# Side-chain replacements in a minibinder against 3-demethoxyubiquinol 3-hydroxylase

The target is 3-demethoxyubiquinol 3-hydroxylase from *Xanthomonas axonopodis* pv. *citri*.

Target sequence: MTQISPTRLHSPLDRLLVEAQRALDTVFGNPPAERPNPAADTPDVVLDPEQRLHAAGLMRINHVGEVCAQGLYFGQAAVARDAHTRHHLLEAAQEETDHLAWCADRLHELDSRPSLFNPVWYAGSYALGALAGLRGDDWSLGFVVETERQVEAHLDEHLETLPQSDQRSRAILRVMKIDEARHADQAEQAGARPLPAPIPSAMALASKLMKTVAYRL

Starting binder sequence: HEDLSPERQERREENEEMAVFHHRIRSDLLQYIANILARIRAAGGHSDDTDGYIDTTIAKLAIYRAKLQ

Here is the predicted structure of the unmutated complex.
């Protein structure tokens, strides 16, 4: 006789607003980290002006990398077909919030700022993630693996080229590298598709352009 | 006592001008989006949950716009 309605479904407008809030928080919000900053116990050494600008440029590239990772994960999660995959993507996005906060804090310490083009970086990565997820969850995981491998490589390069005295930035990058390697391993174990060769090359080219812009802006 | 080269000084000044210009554009864009959402809110016809999402999004836009000064 009487029917009890099930849990209400989100409207299309509700879903759009949730994604808008995620974008705003990532690009403008600098949400707090859940884990302690890896540099918390490392003394801050005064860098000369050229060293400070270089360290800031590298940390800005790293911050952009985390903005892109957030966009990718949220875009993939928005269209994920499998609930377990969606859950993993949202958990990975939460862990990247720590990296985002640590990089932003270090940029502030270096008298600098995040990239002016973060809305563009986020939007492009979100679109890529959604397109990959529409093709399938194995494509989403494939882009995760490729992104994390490229991020890990540039973290290695930055650890080689940061000023030797900038131990606070180095402490952050070491933890980020560990986390990124774990994410790539988990995505491979979950069934990531190897991407066709033109795609990794295109991603590497786009990454090079992004690094060139983000180093300064 | 090291002087910046003319090329480095000019590049630094260009970067600062770019930052000021982009802060203004982003601030205006956030306000424009907030104004659109305020019109949607005022038009009504939404559930309480949807009104909540609209109000939260407008509040975030205002907070984040203030950070761009």
């Amino acid at each position: 006789m009487t029917q009890i309605s099930p849990t209400r479904l989100h409207s299309p407008l509700d879903r759009l607003l949730v994604e808008a809030q995620r974008a705003l928080d990532t690009v403008f919000g600098n949400p707090p980290a859940e884990r302690p900053n890896p540099a918390a116990d490392t003394p801050d050494v005064v860098l000369d002006p050229e060293q400070r600008l270089h360290a800031a440029g590298l940390m800005r590239i790293n911050h952009v990398g985390e903005v892109c990772a957030q966009g990718l994960y949220f875009g993939q999660a928005a269209v994920a077909r499998d609930a377990h995959t969606r859950h993993h993507l949202l958990e990975a996005a939460q862990e990247e919030t720590d990296h985002l906060a640590w990089c932003a804090d270090r940029l502030h310490e270096l008298d600098s700022r995040p990239s002016l083009f973060n809305p563009v970086w986020y939007a492009g990565s979100y679109a890529l993630g959604a397109l990959a997820g529409l093709r399938g969850d194995d494509w989403s995981l494939g882009f995760v693996v490729e992104t994390e491998r490229q991020v890990e490589a540039h973290l290695d390069e930055h650890l080689e080229t940061l000023p030797q005295s900038d131990q606070r930035s180095r402490a952050i990058l070491r933890v980020m590298k560990i986390d990124e390697a774990r994410h790539a391993d988990q995505a491979e174990q979950a069934g990531a598709r190897p991407l066709p060769a033109p795609i990794p090359s295109a991603m590497a080219l786009a990454s090079k352009l992004m690094k060139t812009v983000a180093y300064r802006l | 006592h090291e002087d910046l080269s003319p090329e480095r000084q000019e590049r630094r000044e260009e970067n600062e001008e770019m930052a000021v210009f982009h802060h203004r554009i982003r601030s205006d864009l956030l306000q424009y989006i907030a104004n659109i959402l305020a019109r949607i809110r005022a038009a009504g016809g939404h559930s309480d949950d949807t009104d909540g999402y609209i109000d939260t999004t407008i509040a975030k836009l205002a907070i984040y716009r203030a950070k761009l000064q």

All structures and binding effects are computed predictions, untested by experiment.

## Step 1: N15Q

N15Q lengthens an amide side chain in binder helix 1 that rests against target L217. Predicted affinity is essentially unchanged, and the starting design remains the baseline. Q15 touches the same leucine, which suggests that either amide fits.

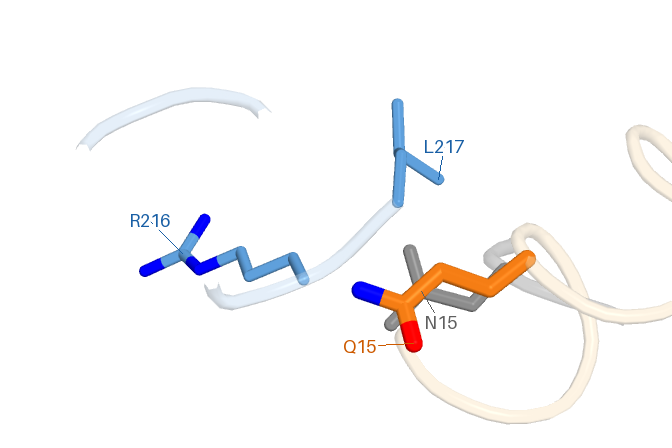
N15Q beside target R216 and L217, with the old side chain gray, the new one orange and target residues blue. Throughout, dashed lines are the polar contacts of just the one model drawn; the discussion ignores those that don't recur across predictions.

## Step 2: M18V

Binder M18, one turn along the helix, also contacts target L217. Replacing it with valine leaves predicted affinity about level. The shorter side chain still reaches L217, so methionine's length appears unnecessary.

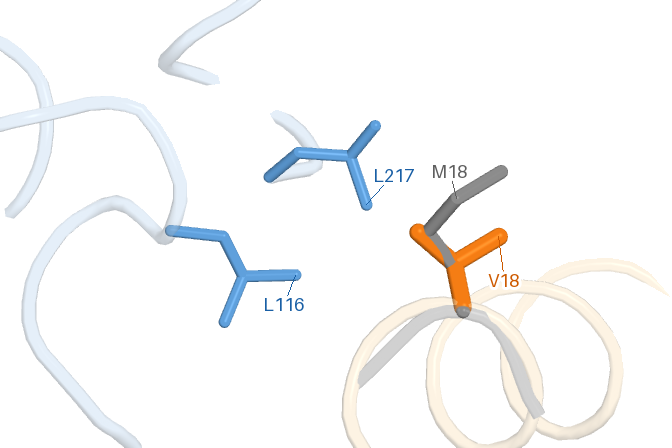
M18V near target L116 and L217.

## Step 3: M18I/H23F/T50Y/Y64T

In helix 1, M18 contacts target L217 and H23 grazes target L116. In helix 2, T50 touches target L13 and hydrogen-bonds to D14, while Y64 covers target L24, D25, F28 and G29 and hydrogen-bonds to D25. Predicted affinity falls sharply with all four replaced. No reliable binding pose emerges; added bulk at position 50 and loss of the ring at 64 are plausible causes.

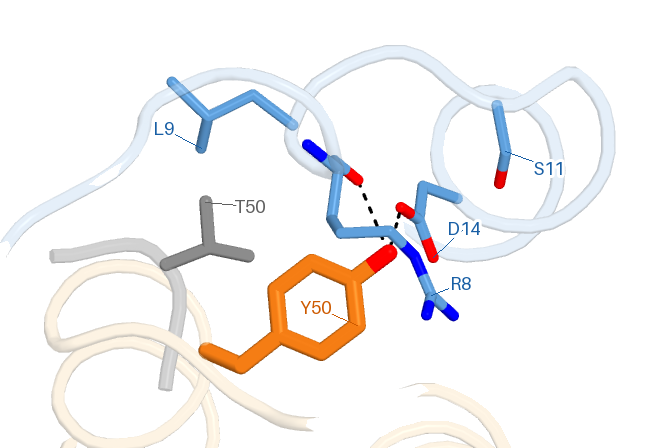
T50Y with target R8, L9, S11 and D14, the old binder superimposed on the new pose.

## Step 4: R11E/L30V/I54W/K60S

Binder R11 lies against target R216, L30 meets target F28, and I54 brushes target L17. Binder K60 contacts target Q21 and forms a salt bridge with D25. The combination is predicted to impair binding severely. The binder's placement is uncertain, so contacts cannot identify the cause, although tryptophan may crowd position 54.

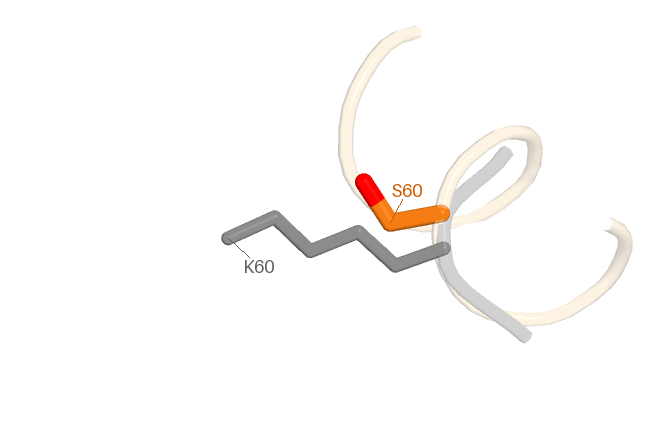
K60S, with the old binder overlaid on the new pose.

## Step 5: H23M/T56H

This step replaces H23, marginally in contact with target L116, and T56, which sits against target Q21. Predicted affinity decreases. M23 finds no consistent partner, H56 only skims Q21, and binder R8 loses its salt bridge to target E50. Looser packing may contribute, but neither replacement is isolated.

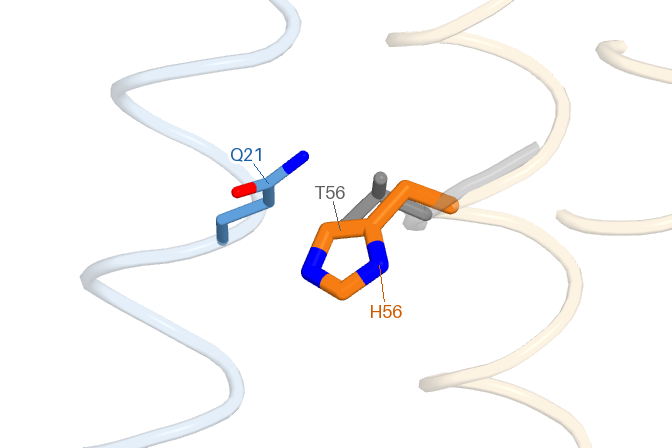
T56H next to target Q21.

## Step 6: R8D/R11E

Two helix 1 arginines become acidic: R8, which pairs with target E50, and R11, which lies near the like-charged target R216. The double reversal is expected to hurt binding. E11 gains a salt bridge to R216, but D8 places a negative charge beside E50. That repulsion may outweigh the new pairing.

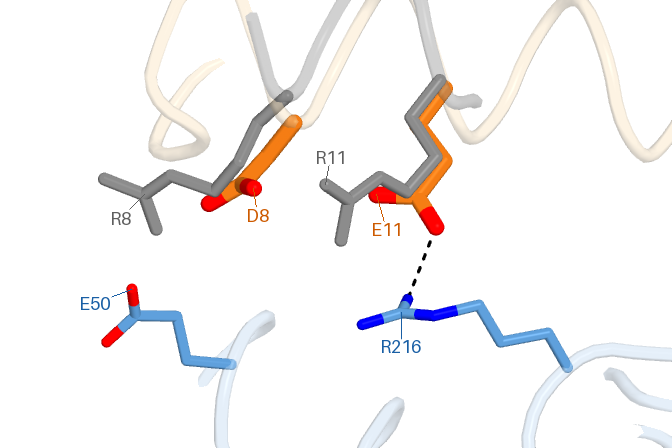
R8D and R11E with target E50 and R216.

## Step 7: T50K

T50K alone replaces the threonine that contacts target L13 and hydrogen-bonds to target D14. Predicted affinity falls steeply, and the complex has no well-defined arrangement. Although lysine could in principle pair with D14, this site probably needs a compact side chain, consistent with the result involving T50Y.

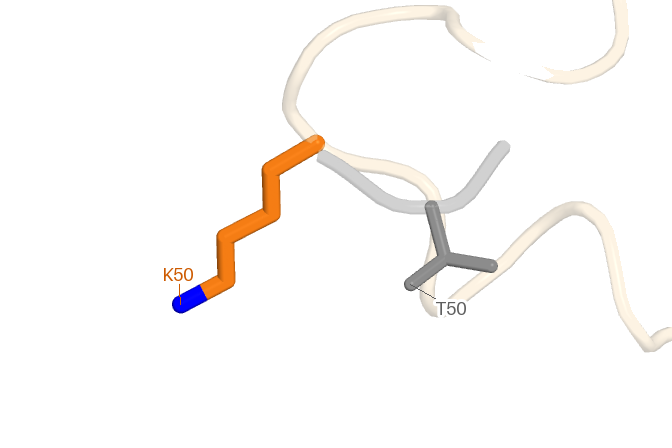
T50K, with the old binder aligned to the new pose.

## Step 8: D49Q/L61I

In helix 2, D49 has no stable target contact, and L61 rests on target L24. Predicted affinity increases with these replacements, and the variant becomes the baseline. Q49 hydrogen-bonds to target D14 and the backbone of target L9, while I61 keeps the L24 contact. A longer, neutral donor plausibly suits the acidic D14 better than aspartate does, though I61 may also contribute.

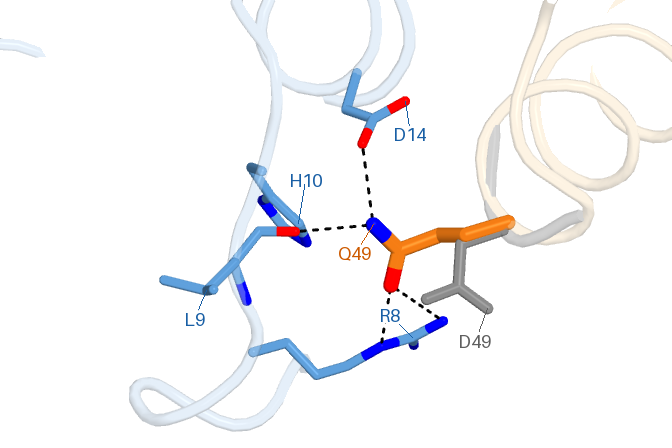
D49Q among target R8, L9, H10 and D14.

## Step 9: R8Y/A19K/T56S/T57D

Binder R8 pairs with target E50, and A19 contacts target L116. T56 and T57 both meet target Q21, with T57 hydrogen-bonding to it and also touching target L17. Replacing all four brings a large decrease in predicted affinity. Without a dependable pose, one tentative explanation is that K19 and D57 put charges against target leucines.

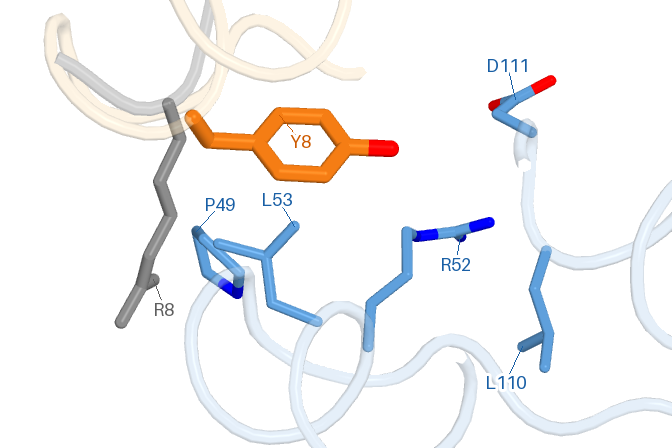
R8Y near target P49, R52 and L53, the old binder superimposed on the new pose.

## Step 10: R8D/Y53L

R8, the partner of target E50, changes together with Y53, which spans target H10, D14, L17 and V18 and hydrogen-bonds to H10. Predicted affinity holds roughly steady, so neither replacement is kept. D8 again faces a like charge, while binder L53 retains D14, L17 and a backbone hydrogen bond to target Q21. The ring appears dispensable, although opposing effects could cancel.

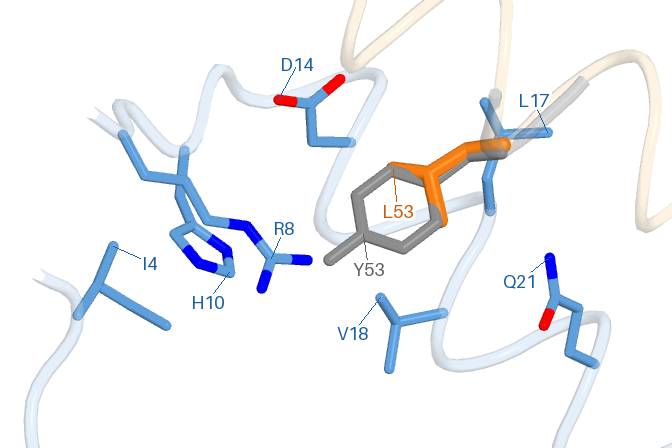
Y53L with target H10, D14, L17, V18 and Q21.

## Step 11: D3M/T57I

D3, in the binder's N-terminal loop, touches target P49; T57 contacts target L17 and hydrogen-bonds to Q21. Making both hydrophobic is expected neither to help nor to hurt. M3 only grazes P49, and I57 lies against L17 and Q21 without the hydrogen bond. Nonpolar packing may compensate for that loss.

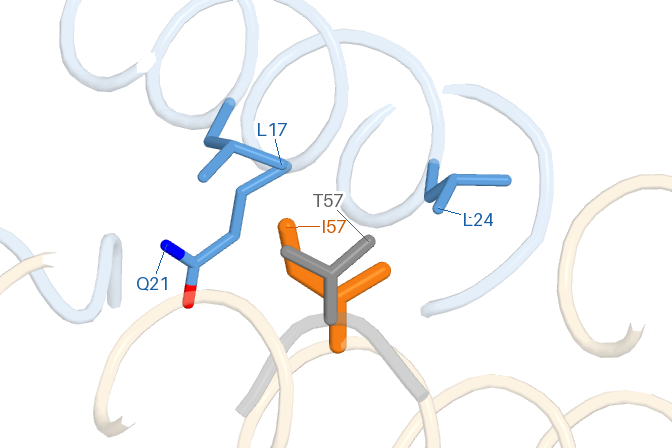
T57I beside target L17, Q21 and L24.

## Step 12: A19L

A19L enlarges a helix 1 residue facing target L116. Predicted affinity barely moves. L19 additionally reaches target R113, but contacts disappear elsewhere, including the salt bridge from binder R8 to target E50. The gains and losses may balance.

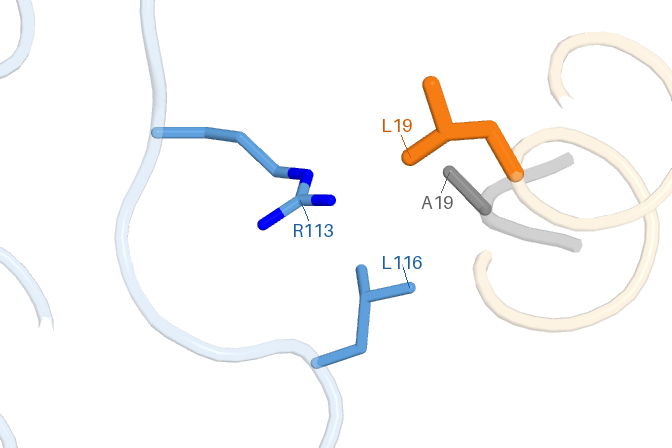
A19L with target R113 and L116.

## Step 13: R8L/R12Q/H22F/Y53L

In the baseline, R8 pairs with target E50, R12 lacks a consistent partner, H22 touches target F117, and Y53 covers target H10, D14, L17 and V18. Together the replacements are predicted to improve binding, and all are carried forward. Binder L8 rests on E50, Q12 reaches target L53, F22 meets F117, and binder L53 keeps D14 and L17. A salt bridge also forms between binder E16 and target R113. Better nonpolar packing along helix 1 may underlie the gain, but no single replacement can be credited.

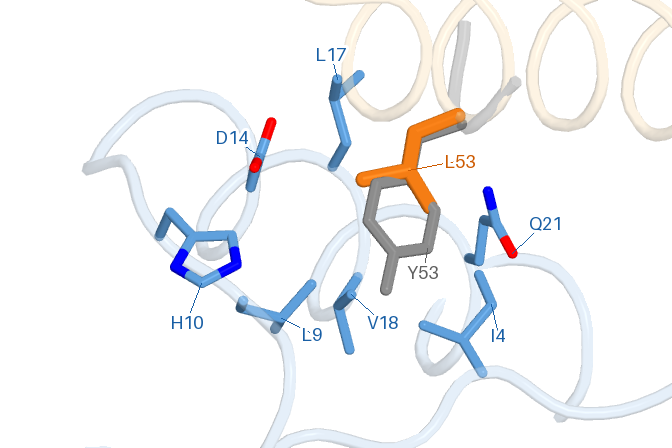
Y53L and surrounding target residues, including D14, L17 and Q21.

## Step 14: M18Y/A19N/R26H/L30W

Along helix 1, M18 contacts target L217, A19 contacts target L116, and both R26 and L30 lie against target F28. Predicted affinity falls when the four are replaced. Y18 and N19 make only glancing contacts, H26 meets target P119 instead of F28, and W30 touches target L24 and F28. Binder L4, L8 and Q12 lose contacts, suggesting that the new side chains shift the start of the helix.

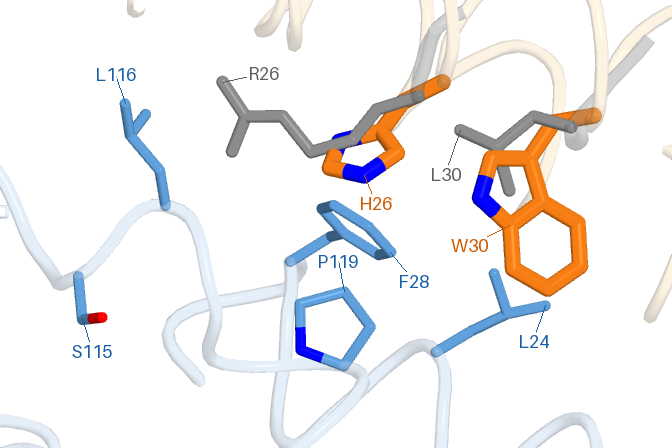
R26H and L30W near target L24, F28, L116 and P119.

## Step 15: D3E

D3E extends a loop residue that now only brushes target P49. No appreciable change in binding is predicted. E3 has no persistent target contact, so this position probably contributes little, in line with step 11.

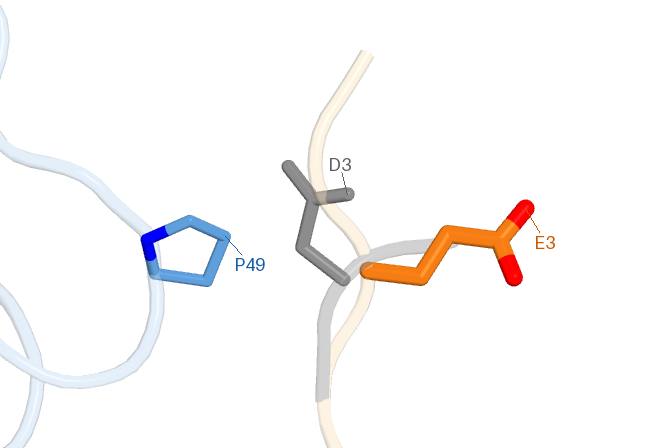
D3E and target P49.

## Step 16: R26Y

R26Y puts an aromatic ring in place of the helix 1 arginine lying against target F28. Predicted affinity rises, making this the baseline. Y26 spans target F28 and P119 and hydrogen-bonds to the backbone of target L116. Tyrosine likely suits the site because its ring covers nonpolar surface while its hydroxyl can reach the backbone, a combination H26 does not achieve in step 14.

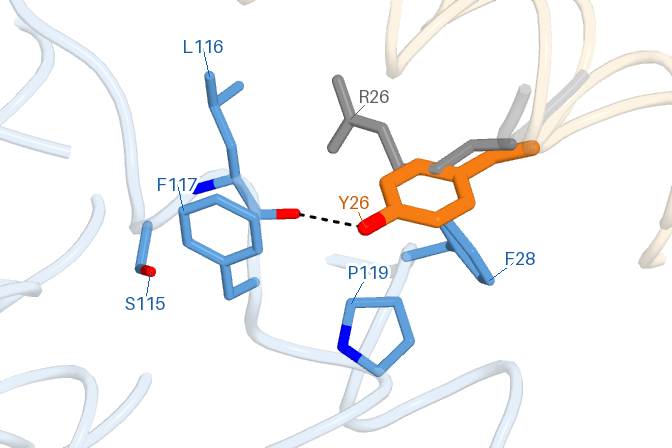
R26Y among target F28, S115, L116, F117 and P119.

## Step 17: E2D/L68Y

Binder E2 touches target P49 and forms a salt bridge with R52; L68, at the end of helix 2, contacts target F28. The replacements leave predicted affinity much the same and are not retained. D2 loses its contacts, whereas Y68 stays on F28. The terminal salt bridge may matter little, or its loss may be offset.

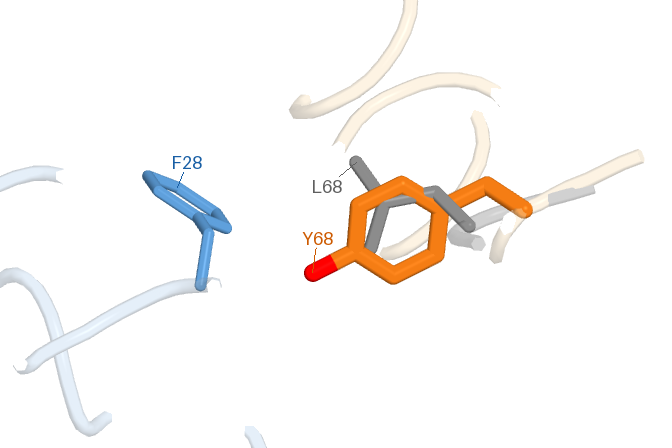
L68Y beside target F28.

## Step 18: F22M/Q49R/T56L/K60H

Binder F22 contacts target F117, and Q49 hydrogen-bonds to target R8 and D14. T56 and K60 touch target Q21, with K60 also bridging to target D25. Predicted affinity is comparable after all four replacements, and the baseline stands. M22 meets target L116 and F117, while R49 hydrogen-bonds to target H10 but approaches the positive target R8. L56 skims Q21, and H60 trades the salt bridge for a hydrogen bond to Q21. These exchanges may roughly cancel.

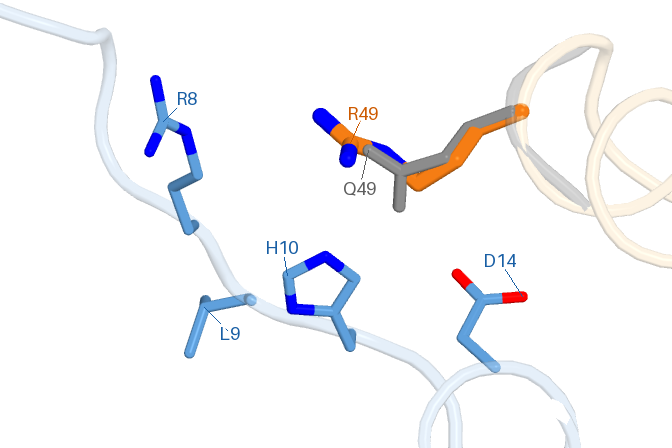
Q49R with target R8, L9, H10 and D14.

## Final design: R8L/R12Q/H22F/R26Y/D49Q/Y53L/L61I

The best-ranked variant combines the replacements from steps 8, 13 and 16. Its predicted affinity is far above that of the starting design, and its interface is modeled with confidence.

Final binder sequence: HEDLSPELQERQEENEEMAVFFHRIYSDLLQYIANILARIRAAGGHSDQTDGLIDTTIAKIAIYRAKLQ

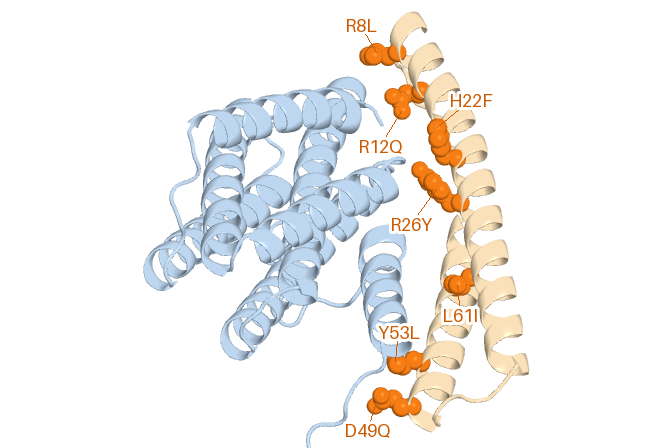
The final complex, with the target pale blue, the binder pale orange and side chains that differ from the start as orange spheres.

## What the predictions favor

On binder helix 2, the predictions favor compact T50 against target L13 and D14, beside a long hydrogen-bond donor at 49 that reaches the target's R8–H10 loop. Aliphatic residues at 53, 54 and 61 cover target L17, V18 and L24. Binder T56, T57 and K60 surround target Q21, and Y64 engages target D25 and F28, although none of these four is tested alone.

On helix 1, the clearest preference is tyrosine at 26, linking target F28, P119 and the L116 backbone. Nonpolar residues at 22 and 30 meet target F117 and F28, while binder L8 and Q12 are supported only as part of a group. Positions 3, 15, 18 and 19 tolerate the single replacements tried.

The predictions argue most directly against lysine, and probably other large residues, at binder position 50. Less certainly, because the evidence comes from combined replacements, they disfavor acids at both 8 and 11, charges at 19 and 57 beside target leucines, tryptophan at 54 and loss of the ring at 64.